# An antibody Fv against a DUF1858 domain-containing protein

The starting design is an antibody Fv that meets a mostly helical patch of its target, a DUF1858 domain-containing protein from Azeevirinae. Every structure and binding outcome here is a computational prediction, not a measurement.

Target: MAEARIIHTTAEELRAKREELLREHPKLADVDPTEFCCSGCVAHDVAEVYGFEALDAWEALQEIEFLLGGS

Starting design: VH: QVQLQESGPGLVKPSETLSLTCTVSGGSMTIDYVYWGWIRQPPGKGLEWIGSISASGTAYYNPSLKSRVTISVDTSKNQFSLKMNSMTAADTAVYYCARIYRLIKPTRPPKISLILRYWGQGTLVTVSS VL: QSALTQPPSVSGAPGQRVAISCTGSSAYINPRTSVHWYQQLPRTAPKLLIYGNSLRASGVPDRFSGSQSGTSASLVITGLQPEDEADYFCQSNDSRGRVVVFGTGTKVTVL

The predicted pose of the binder on its target:
């Protein structure tokens, strides 16, 4: 009961943060990392095209996907 | 909101080893385009890069210092560290840790940038008898 | 033999234009690398100002601009303000992205 609530709240918080980041940086929804040769190449493109604040959001999005069980 | 904080002794005796730790918060250490670096600045002087390490343990060092410097990373503690042997008065400086972005523009040939986006506040290390 | 050389100081009155040069060798300023610039206010850590030769970091006013040509780079401050009084460092890397080199630093004085 308490463990299930903690898990749901944590995942709900991560999904809410993801929505917030994409609302603030909507162009990141269009970034497909599989179209790049490496993660440093994706990061370069985000930083050059959208700026370092967008790269910060991109990093946070990748961490959220990992924690939600991505991959 | 990544933050870096240096910690360690502010005073080191000549010939002894400096040991500093940088604690990272607000972000993951295991991002593969990120390196963790140490930079120093003698009072009133310029910046000197000491070395960098990736989360996987790949390290690069300033050639002028490499014989006496070791940088290590402990991702389970969100920390990376600096050891510098054989300290002298010339090593008195403010020591900074930094989060370094290794970004690659995939042109032919590729363009590679090392960008020091986030810095710690710095810690003064004095080498004195 | 410094990898990147900057003038020790430049000065200007409020509203004027100042330029800071950063000269290096083809080992560090070339088509495979970029020059980045840092502002260091007194008793603080350096802060990223310009990256990728000419891109402004977040919150940096457009009176700051950077450029690169040949083995040299330049930071230009137009409309000089009293808060721009600081030390400025250029920075690059080798073409393989392994070592970091800093410029010698420039103190900007606002008269």
């Amino acid at each position: 009961m308490a463990e299930a609530r903690i898990i749901h709240t944590t995942a709900e918080e991560l999904r809410a943060k993801r929505e917030e980041l994409l609302r603030e940086h909507p162009k990141l929804a269009d970034v497909d990392p599989t179209e790049f040769c490496c993660s440093g190449c994706v990061a370069h493109d985000v930083a050059e095209v959208y700026g370092f604040e967008a790269l910060d959001a991109w990093e946070a999005l990748q961490e959220i996907e990992f924690l939600l069980g991505g991959s | 909101q990544v933050q870096l904080q240096e910690s360690g002794p502010g005073l080191v005796k000549p010939s002894e080893t400096l040991s500093l730790t940088c604690t990272v918060s607000g972000g993951s250490m295991t991002i593969d385009y990120v390196y963790w670096g140490w930079i120093r600045q003698p009072p009133g002087k310029g910046l000197e890069w000491i070395g960098s390490i990736s989360a996987s343990g790949t390290a690069y060092y300033n050639p002028s210092l490499k014989s006496r410097v070791t940088i290590s990373v402990d991702t389970s503690k969100n920390q990376f560290s600096l050891k510098m042997n054989s300290m002298t008065a010339a090593d008195t400086a403010v020591y900074y840790c930094a989060r370094i972005y290794r970004l690659i523009k995939p042109t032919r040939p590729p363009k590679i940038s090392l960008i020091l986006r986030y810095w710690g506040q710095g810690t003064l290390v004095t080498v004195s008898s | 033999q410094s990898a990147l050389t900057q003038p020790p100081s430049v000065s200007g009155a409020p509203g004027q234009r100042v330029a800071i040069s950063c000269t290096g060798s083809s080992a560090y300023i070339n088509p495979r690398t970029s020059v980045h610039w840092y502002q260091q206010l007194p008793r603080t850590a350096p802060k990223l100002l310009i990256y990728g030769n000419s891109l402004r970091a977040s919150g940096v006013p457009d009176r700051f601009s950077g450029s690169q040509s040949g083995t040299s780079a330049s930071l230009v401050i137009t409309g000089l303000q009293p808060e721009d009084e600081a030390d400025y460092f250029c920075q690059s890397n080798d073409s393989r992205g392994r070592v970091v080199v800093f410029g010698t630093g420039t103190k900007v004085t606002v008269l």

Residues are numbered sequentially along each chain, not by an antibody scheme. In CDR-H3, heavy-chain Arg99, Lys105 and Arg117 form salt bridges with target Glu59, Glu48 and Asp56, respectively. Heavy-chain Leu103 rests on target Ala43 and His44, and heavy-chain Ile104 makes a backbone hydrogen bond with target Gly40. CDR-H1 lies near target Ser39 and Glu59, and both chains gather around target Phe52.

Each variant is compared with the template, the best design so far.

## CDR-H3 and the acidic helix

Could heavy-chain R117T/Y118M weaken the interaction with the target?

Prediction: Unlikely; it should stay similar. Thr117 still touches target Phe52, but the salt bridge and hydrogen bond that these two positions made with target Asp56 are gone, as is the backbone bond to target Gly40. Heavy-chain Arg99 switches from target Glu59 to Asp56, and heavy-chain Tyr33 bonds to Glu59, which may compensate. The template is unchanged.

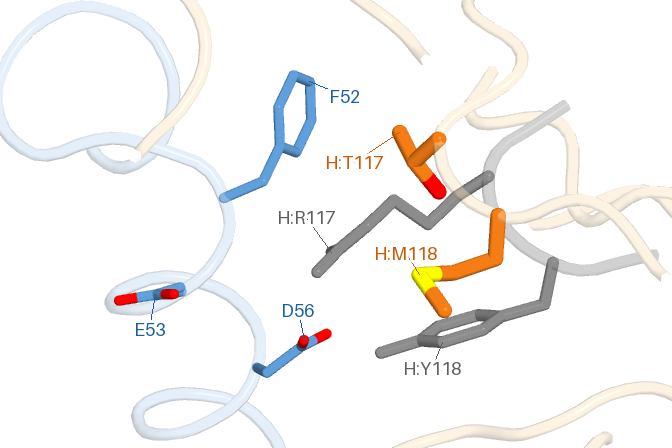
Heavy-chain R117T/Y118M beside target Phe52, Glu53 and Asp56, with old side chains gray, new ones orange and target residues blue. Throughout, dashed lines are the polar contacts of just the one model drawn; only those that persist from model to model count as bonds in the text.

Does the heavy-chain R117I/Y118F variant weaken or strengthen the association with the target?

Prediction: It weakens it. The model finds no reliable placement, so the new contacts are unknown. Neither side chain can hydrogen-bond to target Asp56, but the previous variant also gives up those bonds, so that alone cannot explain the loss. Both swaps are dropped.

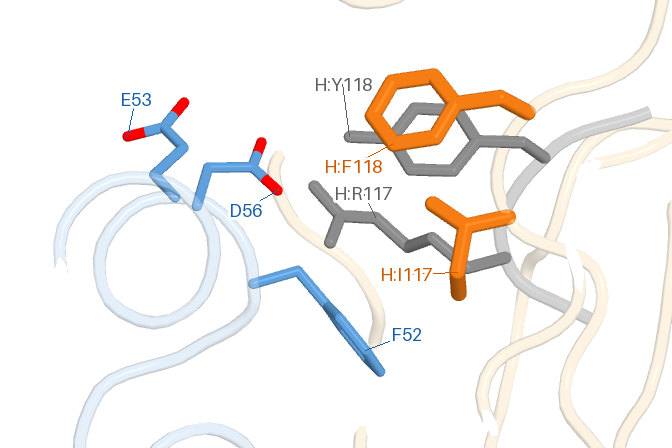
Heavy-chain R117I/Y118F near target Phe52, Glu53 and Asp56.

What's the likely effect of heavy-chain Y101R/R117Y?

Prediction: Likely a gain in binding. Tyr101 lay against target Phe52 and Leu55 and hydrogen-bonded to Glu59. Arg101 keeps the Leu55 contact and forms salt bridges with both Asp56 and Glu59. Tyr117 gives up the old bridge to Asp56 but stays against Phe52. The trade plausibly puts a positive charge between two acids and a ring beside a ring, though this variant cannot apportion the credit. It becomes the template.

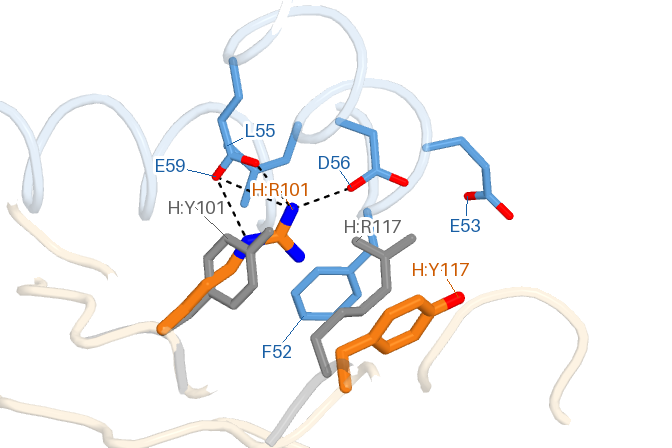
Heavy-chain Y101R/R117Y with target Phe52, Glu53, Leu55, Asp56 and Glu59.

## CDR-H1 and the edges of the site

Up, down or flat: how does heavy-chain S28P affect binding?

Prediction: Flat. Ser28, in CDR-H1, only grazes target Glu63, while proline settles against it. Elsewhere, heavy-chain Ile115 loses touch with target Phe52. The extra contact at the rim seems to bring no net benefit, and the template stands.

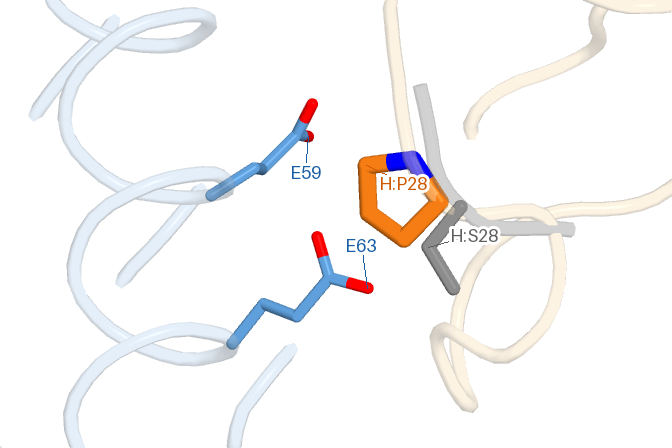
Heavy-chain S28P near target Glu59 and Glu63.

Does heavy-chain S28R/K105T strengthen binding to the target?

Prediction: No, binding gets much weaker. Arginine might seem suited to nearby target Glu63, but no dependable complex emerges. Threonine lacks the length and charge with which Lys105 lay along target His44 and paired with Glu48. Either swap could be responsible, and neither is kept.

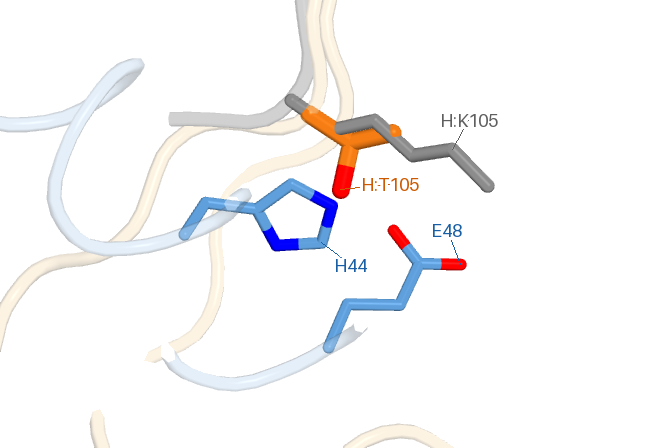
Heavy-chain K105T beside target His44 and Glu48.

Would heavy-chain I31N with light-chain S58H make the binder better?

Prediction: Probably not; it looks far worse. In the template, Ile31 rests against target Glu59, and Ser58 in CDR-L2 hardly reaches target Glu53. The swaps make the first position polar and the second bulkier, but the variant's placement is too uncertain to show which matters. Both are discarded.

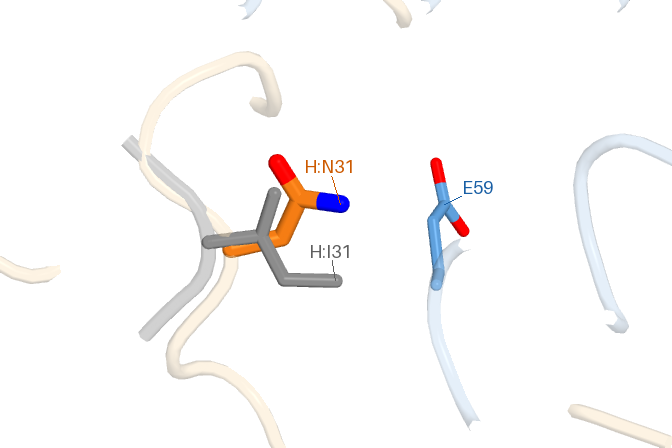
Heavy-chain I31N near target Glu59, with the variant overlaid on the template's pose.

## The middle of CDR-H3 and surrounding loops

Could heavy-chain I104Y weaken the interaction with the target?

Prediction: Yes, it likely weakens it greatly. Ile104 sits against target Cys41 while its backbone bonds to Gly40. Tyrosine reaches further, touching target Cys37 and Cys38 as well, but the backbone bond disappears. The large ring may push the loop out of position. Ile104 stays.

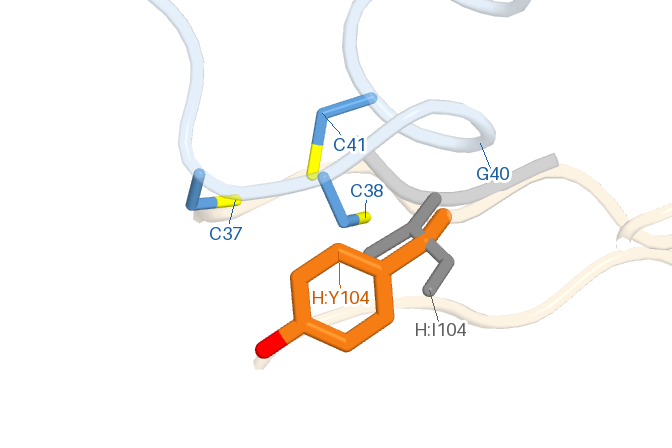
Heavy-chain I104Y among target Cys37, Cys38, Gly40 and Cys41.

Does heavy-chain S28P with light-chain R96S weaken or strengthen the association?

Prediction: It strengthens it. Pro28 again settles on target Glu63, while heavy-chain Lys105 loses its bridge to target Glu48. Light-chain position 96, in CDR-L3, makes no lasting target contact as either arginine or serine. Since S28P alone was neutral, the gain presumably comes from R96S or the combination, but the contacts do not explain it. Both swaps enter the template.

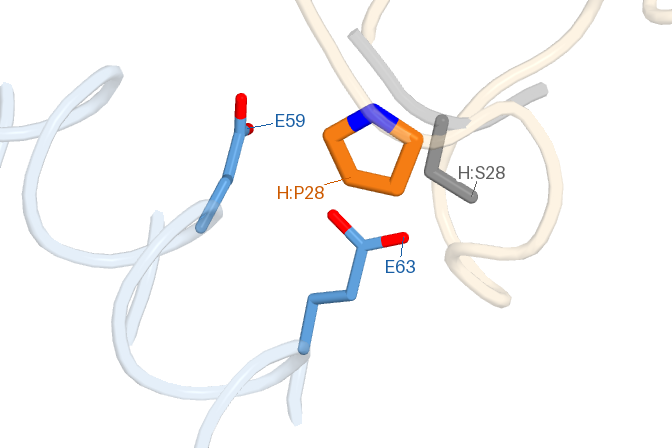
Heavy-chain S28P beside target Glu59 and Glu63.

What's the likely effect of heavy-chain L103F?

Prediction: Likely a loss in binding. Leucine touches target Ala43 and His44, and phenylalanine adds Ala47, Phe52 and Leu55. Although these are greasy partners, the rigid ring may crowd a space that leucine already fits. The template keeps Leu103.

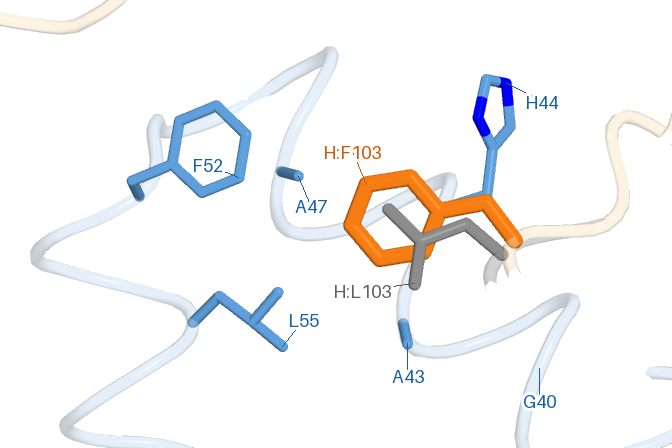
Heavy-chain L103F with target Gly40, Ala43, His44, Ala47, Phe52 and Leu55.

Up, down or flat: how does heavy-chain K105F affect binding?

Prediction: Down, sharply. No convincing bound arrangement appears. In this template Lys105 touches target His44 without bridging to Glu48, so a broken salt bridge is not the whole story. A flexible, positive side chain may suit this acidic neighborhood better than a ring, which would also fit the earlier variant carrying K105T. Lysine remains.

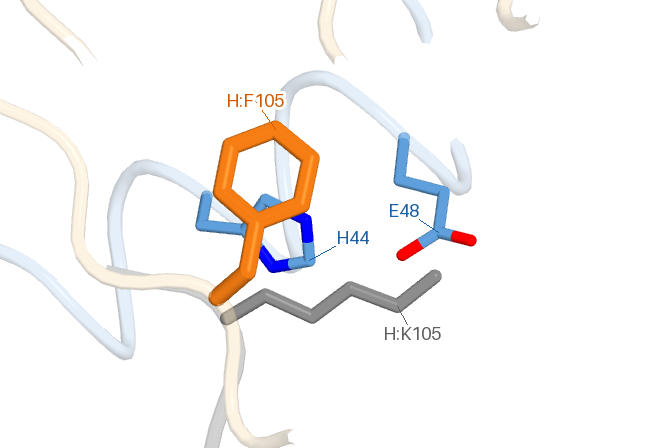
Heavy-chain K105F near target His44 and Glu48.

Does heavy-chain P28S/I104V strengthen binding to the target?

Prediction: No, binding stays about the same. Ser28 replaces proline's packing on target Glu63 with hydrogen bonds. Val104 keeps the backbone bond to target Gly40 and the contact with Cys41, and also touches Cys38. The bridge from heavy-chain Lys105 to target Glu48 returns. Valine branches next to the backbone, as isoleucine does, and may preserve the loop's shape. The template does not change.

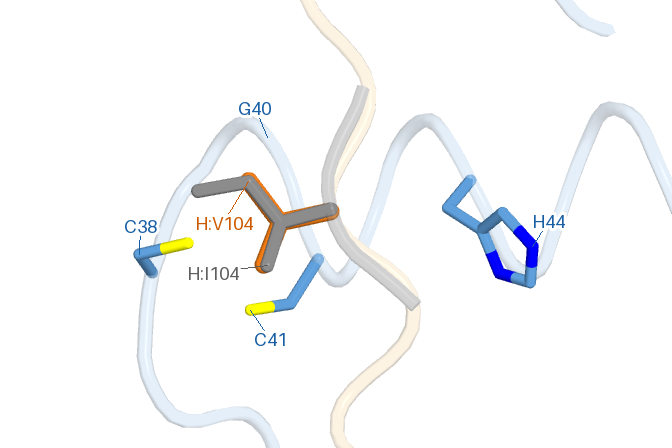
Heavy-chain I104V with target Cys38, Gly40, Cys41 and His44.

Would heavy-chain R101Y make the binder better?

Prediction: Probably not; it looks worse. Tyrosine touches target Phe52 as well as Leu55, but offers Asp56 and Glu59 only hydrogen bonds in place of salt bridges. Heavy-chain Asp32 also loses its bond to target Ser39. This lone reversal isolates the value of Arg101 and suggests that its charge is what counts. Arginine is retained.

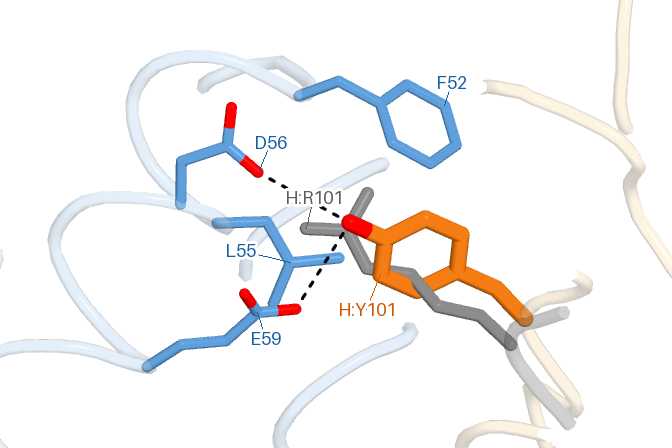
Heavy-chain R101Y beside target Phe52, Leu55, Asp56 and Glu59.

Could heavy-chain R101Y/I104L weaken the interaction with the target?

Prediction: Yes, it likely weakens it greatly. Tyr101 again forfeits the salt bridges, and now bonds to target Asp56 but not Glu59. Leu104 touches target Cys41 but loses the backbone bond to Gly40. The drop exceeds that of R101Y alone, so leucine seems to add harm, perhaps because it branches further from the backbone. Neither swap is adopted.

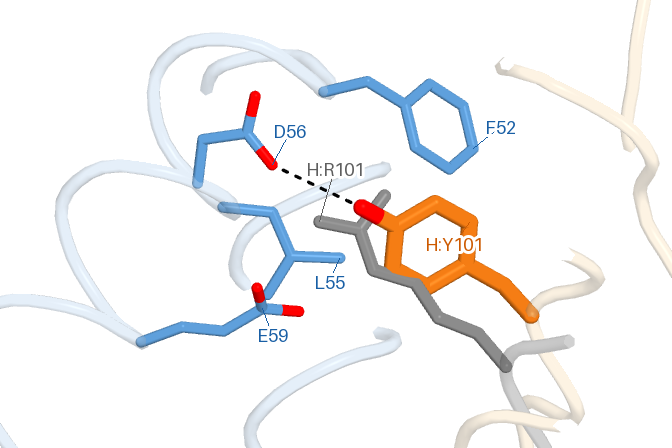
Heavy-chain R101Y, from the variant with I104L, near target Phe52, Leu55, Asp56 and Glu59.

## The light-chain framework and CDR-H1

Does light-chain Y51W weaken or strengthen the association with the target?

Prediction: It strengthens it greatly. In the template, this framework tyrosine touches only target Phe52. Tryptophan spreads over His44, Ala47, Glu48 and Phe52, and the bridge from heavy-chain Lys105 to target Glu48 re-forms. The broad indole ring appears to cover a stretch of helix that tyrosine leaves open. This variant becomes the template.

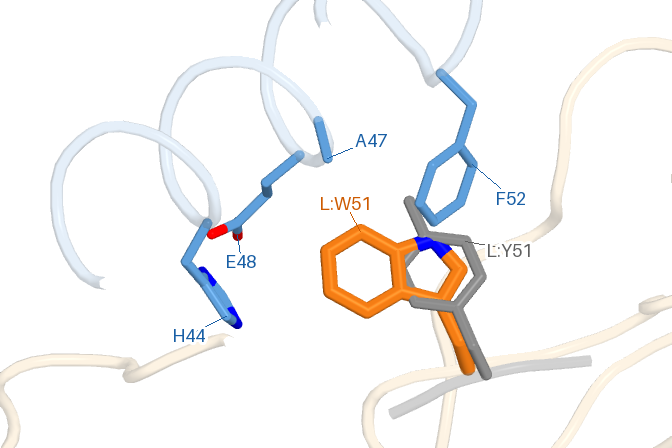
Light-chain Y51W with target His44, Ala47, Glu48 and Phe52.

What's the likely effect of heavy-chain Y33I/I104A?

Prediction: Likely a loss in binding. Tyr33 spans target Ser39, Gly40, Ala43 and Glu59, hydrogen-bonding to the last, whereas isoleucine reaches only Ser39. Ala104 keeps the backbone bond to target Gly40 and touches Gly40 and Cys41, while heavy-chain Lys105 loses its bridge to target Glu48. Losing the tyrosine is a plausible cause, but the two swaps cannot be separated. Both are left out.

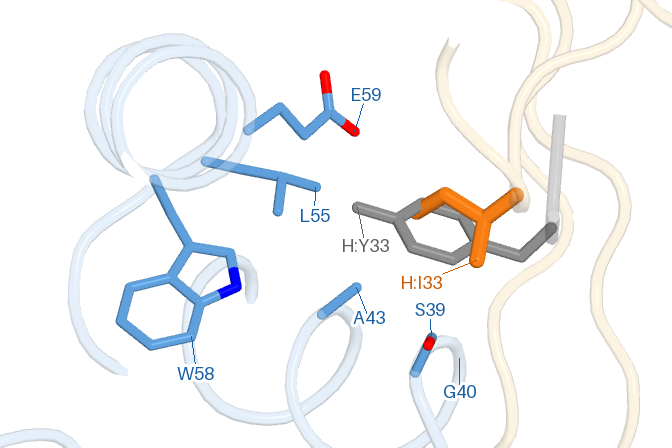
Heavy-chain Y33I near target Ser39, Gly40, Ala43, Leu55, Trp58 and Glu59.

## The whole interface

The best design carries heavy-chain S28P/Y101R/R117Y and light-chain Y51W/R96S. It is predicted to bind far better than the starting design, with a confidently modelled interface.

Final design: VH: QVQLQESGPGLVKPSETLSLTCTVSGGPMTIDYVYWGWIRQPPGKGLEWIGSISASGTAYYNPSLKSRVTISVDTSKNQFSLKMNSMTAADTAVYYCARIRRLIKPTRPPKISLILYYWGQGTLVTVSS VL: QSALTQPPSVSGAPGQRVAISCTGSSAYINPRTSVHWYQQLPRTAPKLLIWGNSLRASGVPDRFSGSQSGTSASLVITGLQPEDEADYFCQSNDSSGRVVVFGTGTKVTVL

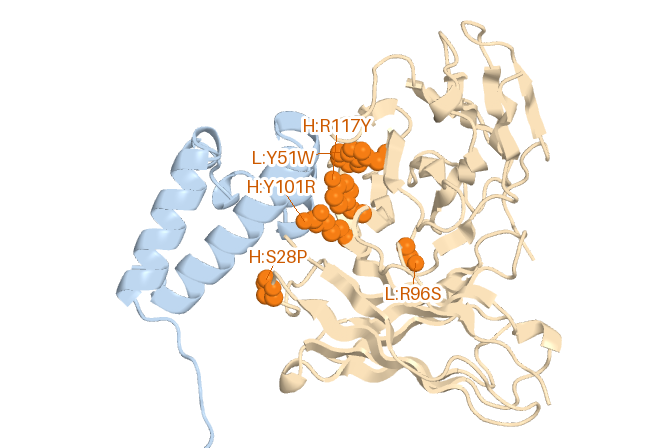
The final complex, with the target pale blue, the binder pale orange and side chains that differ from the start as orange spheres.

The predictions favor positive charge facing the target's acids: heavy-chain Arg101 at Asp56 and Glu59, Arg99 at Glu59, and Lys105 near His44 and Glu48. They also favor a broad aromatic, light-chain Trp51, across target His44, Ala47, Glu48 and Phe52. Heavy-chain Ile115 and Tyr117 and light-chain Leu48 complete the nonpolar cover of target Phe52, and heavy-chain Tyr33 links target Ser39 and Glu59.

Around target Gly40 to His44, the models prefer moderate aliphatic side chains: leucine at heavy-chain 103, and isoleucine or perhaps valine at 104, with its backbone bond to Gly40 intact. Heavy-chain 28 accepts serine or proline, and light-chain Ser96 seems worth keeping, though its role is unexplained.

The predictions argue against phenylalanine at heavy-chain 103 or 105, tyrosine or leucine at 104, and giving up the arginine at 101. Extra bulk looks useful at light-chain 51, but in the middle of CDR-H3, larger rings can touch more of the target and still lower predicted binding.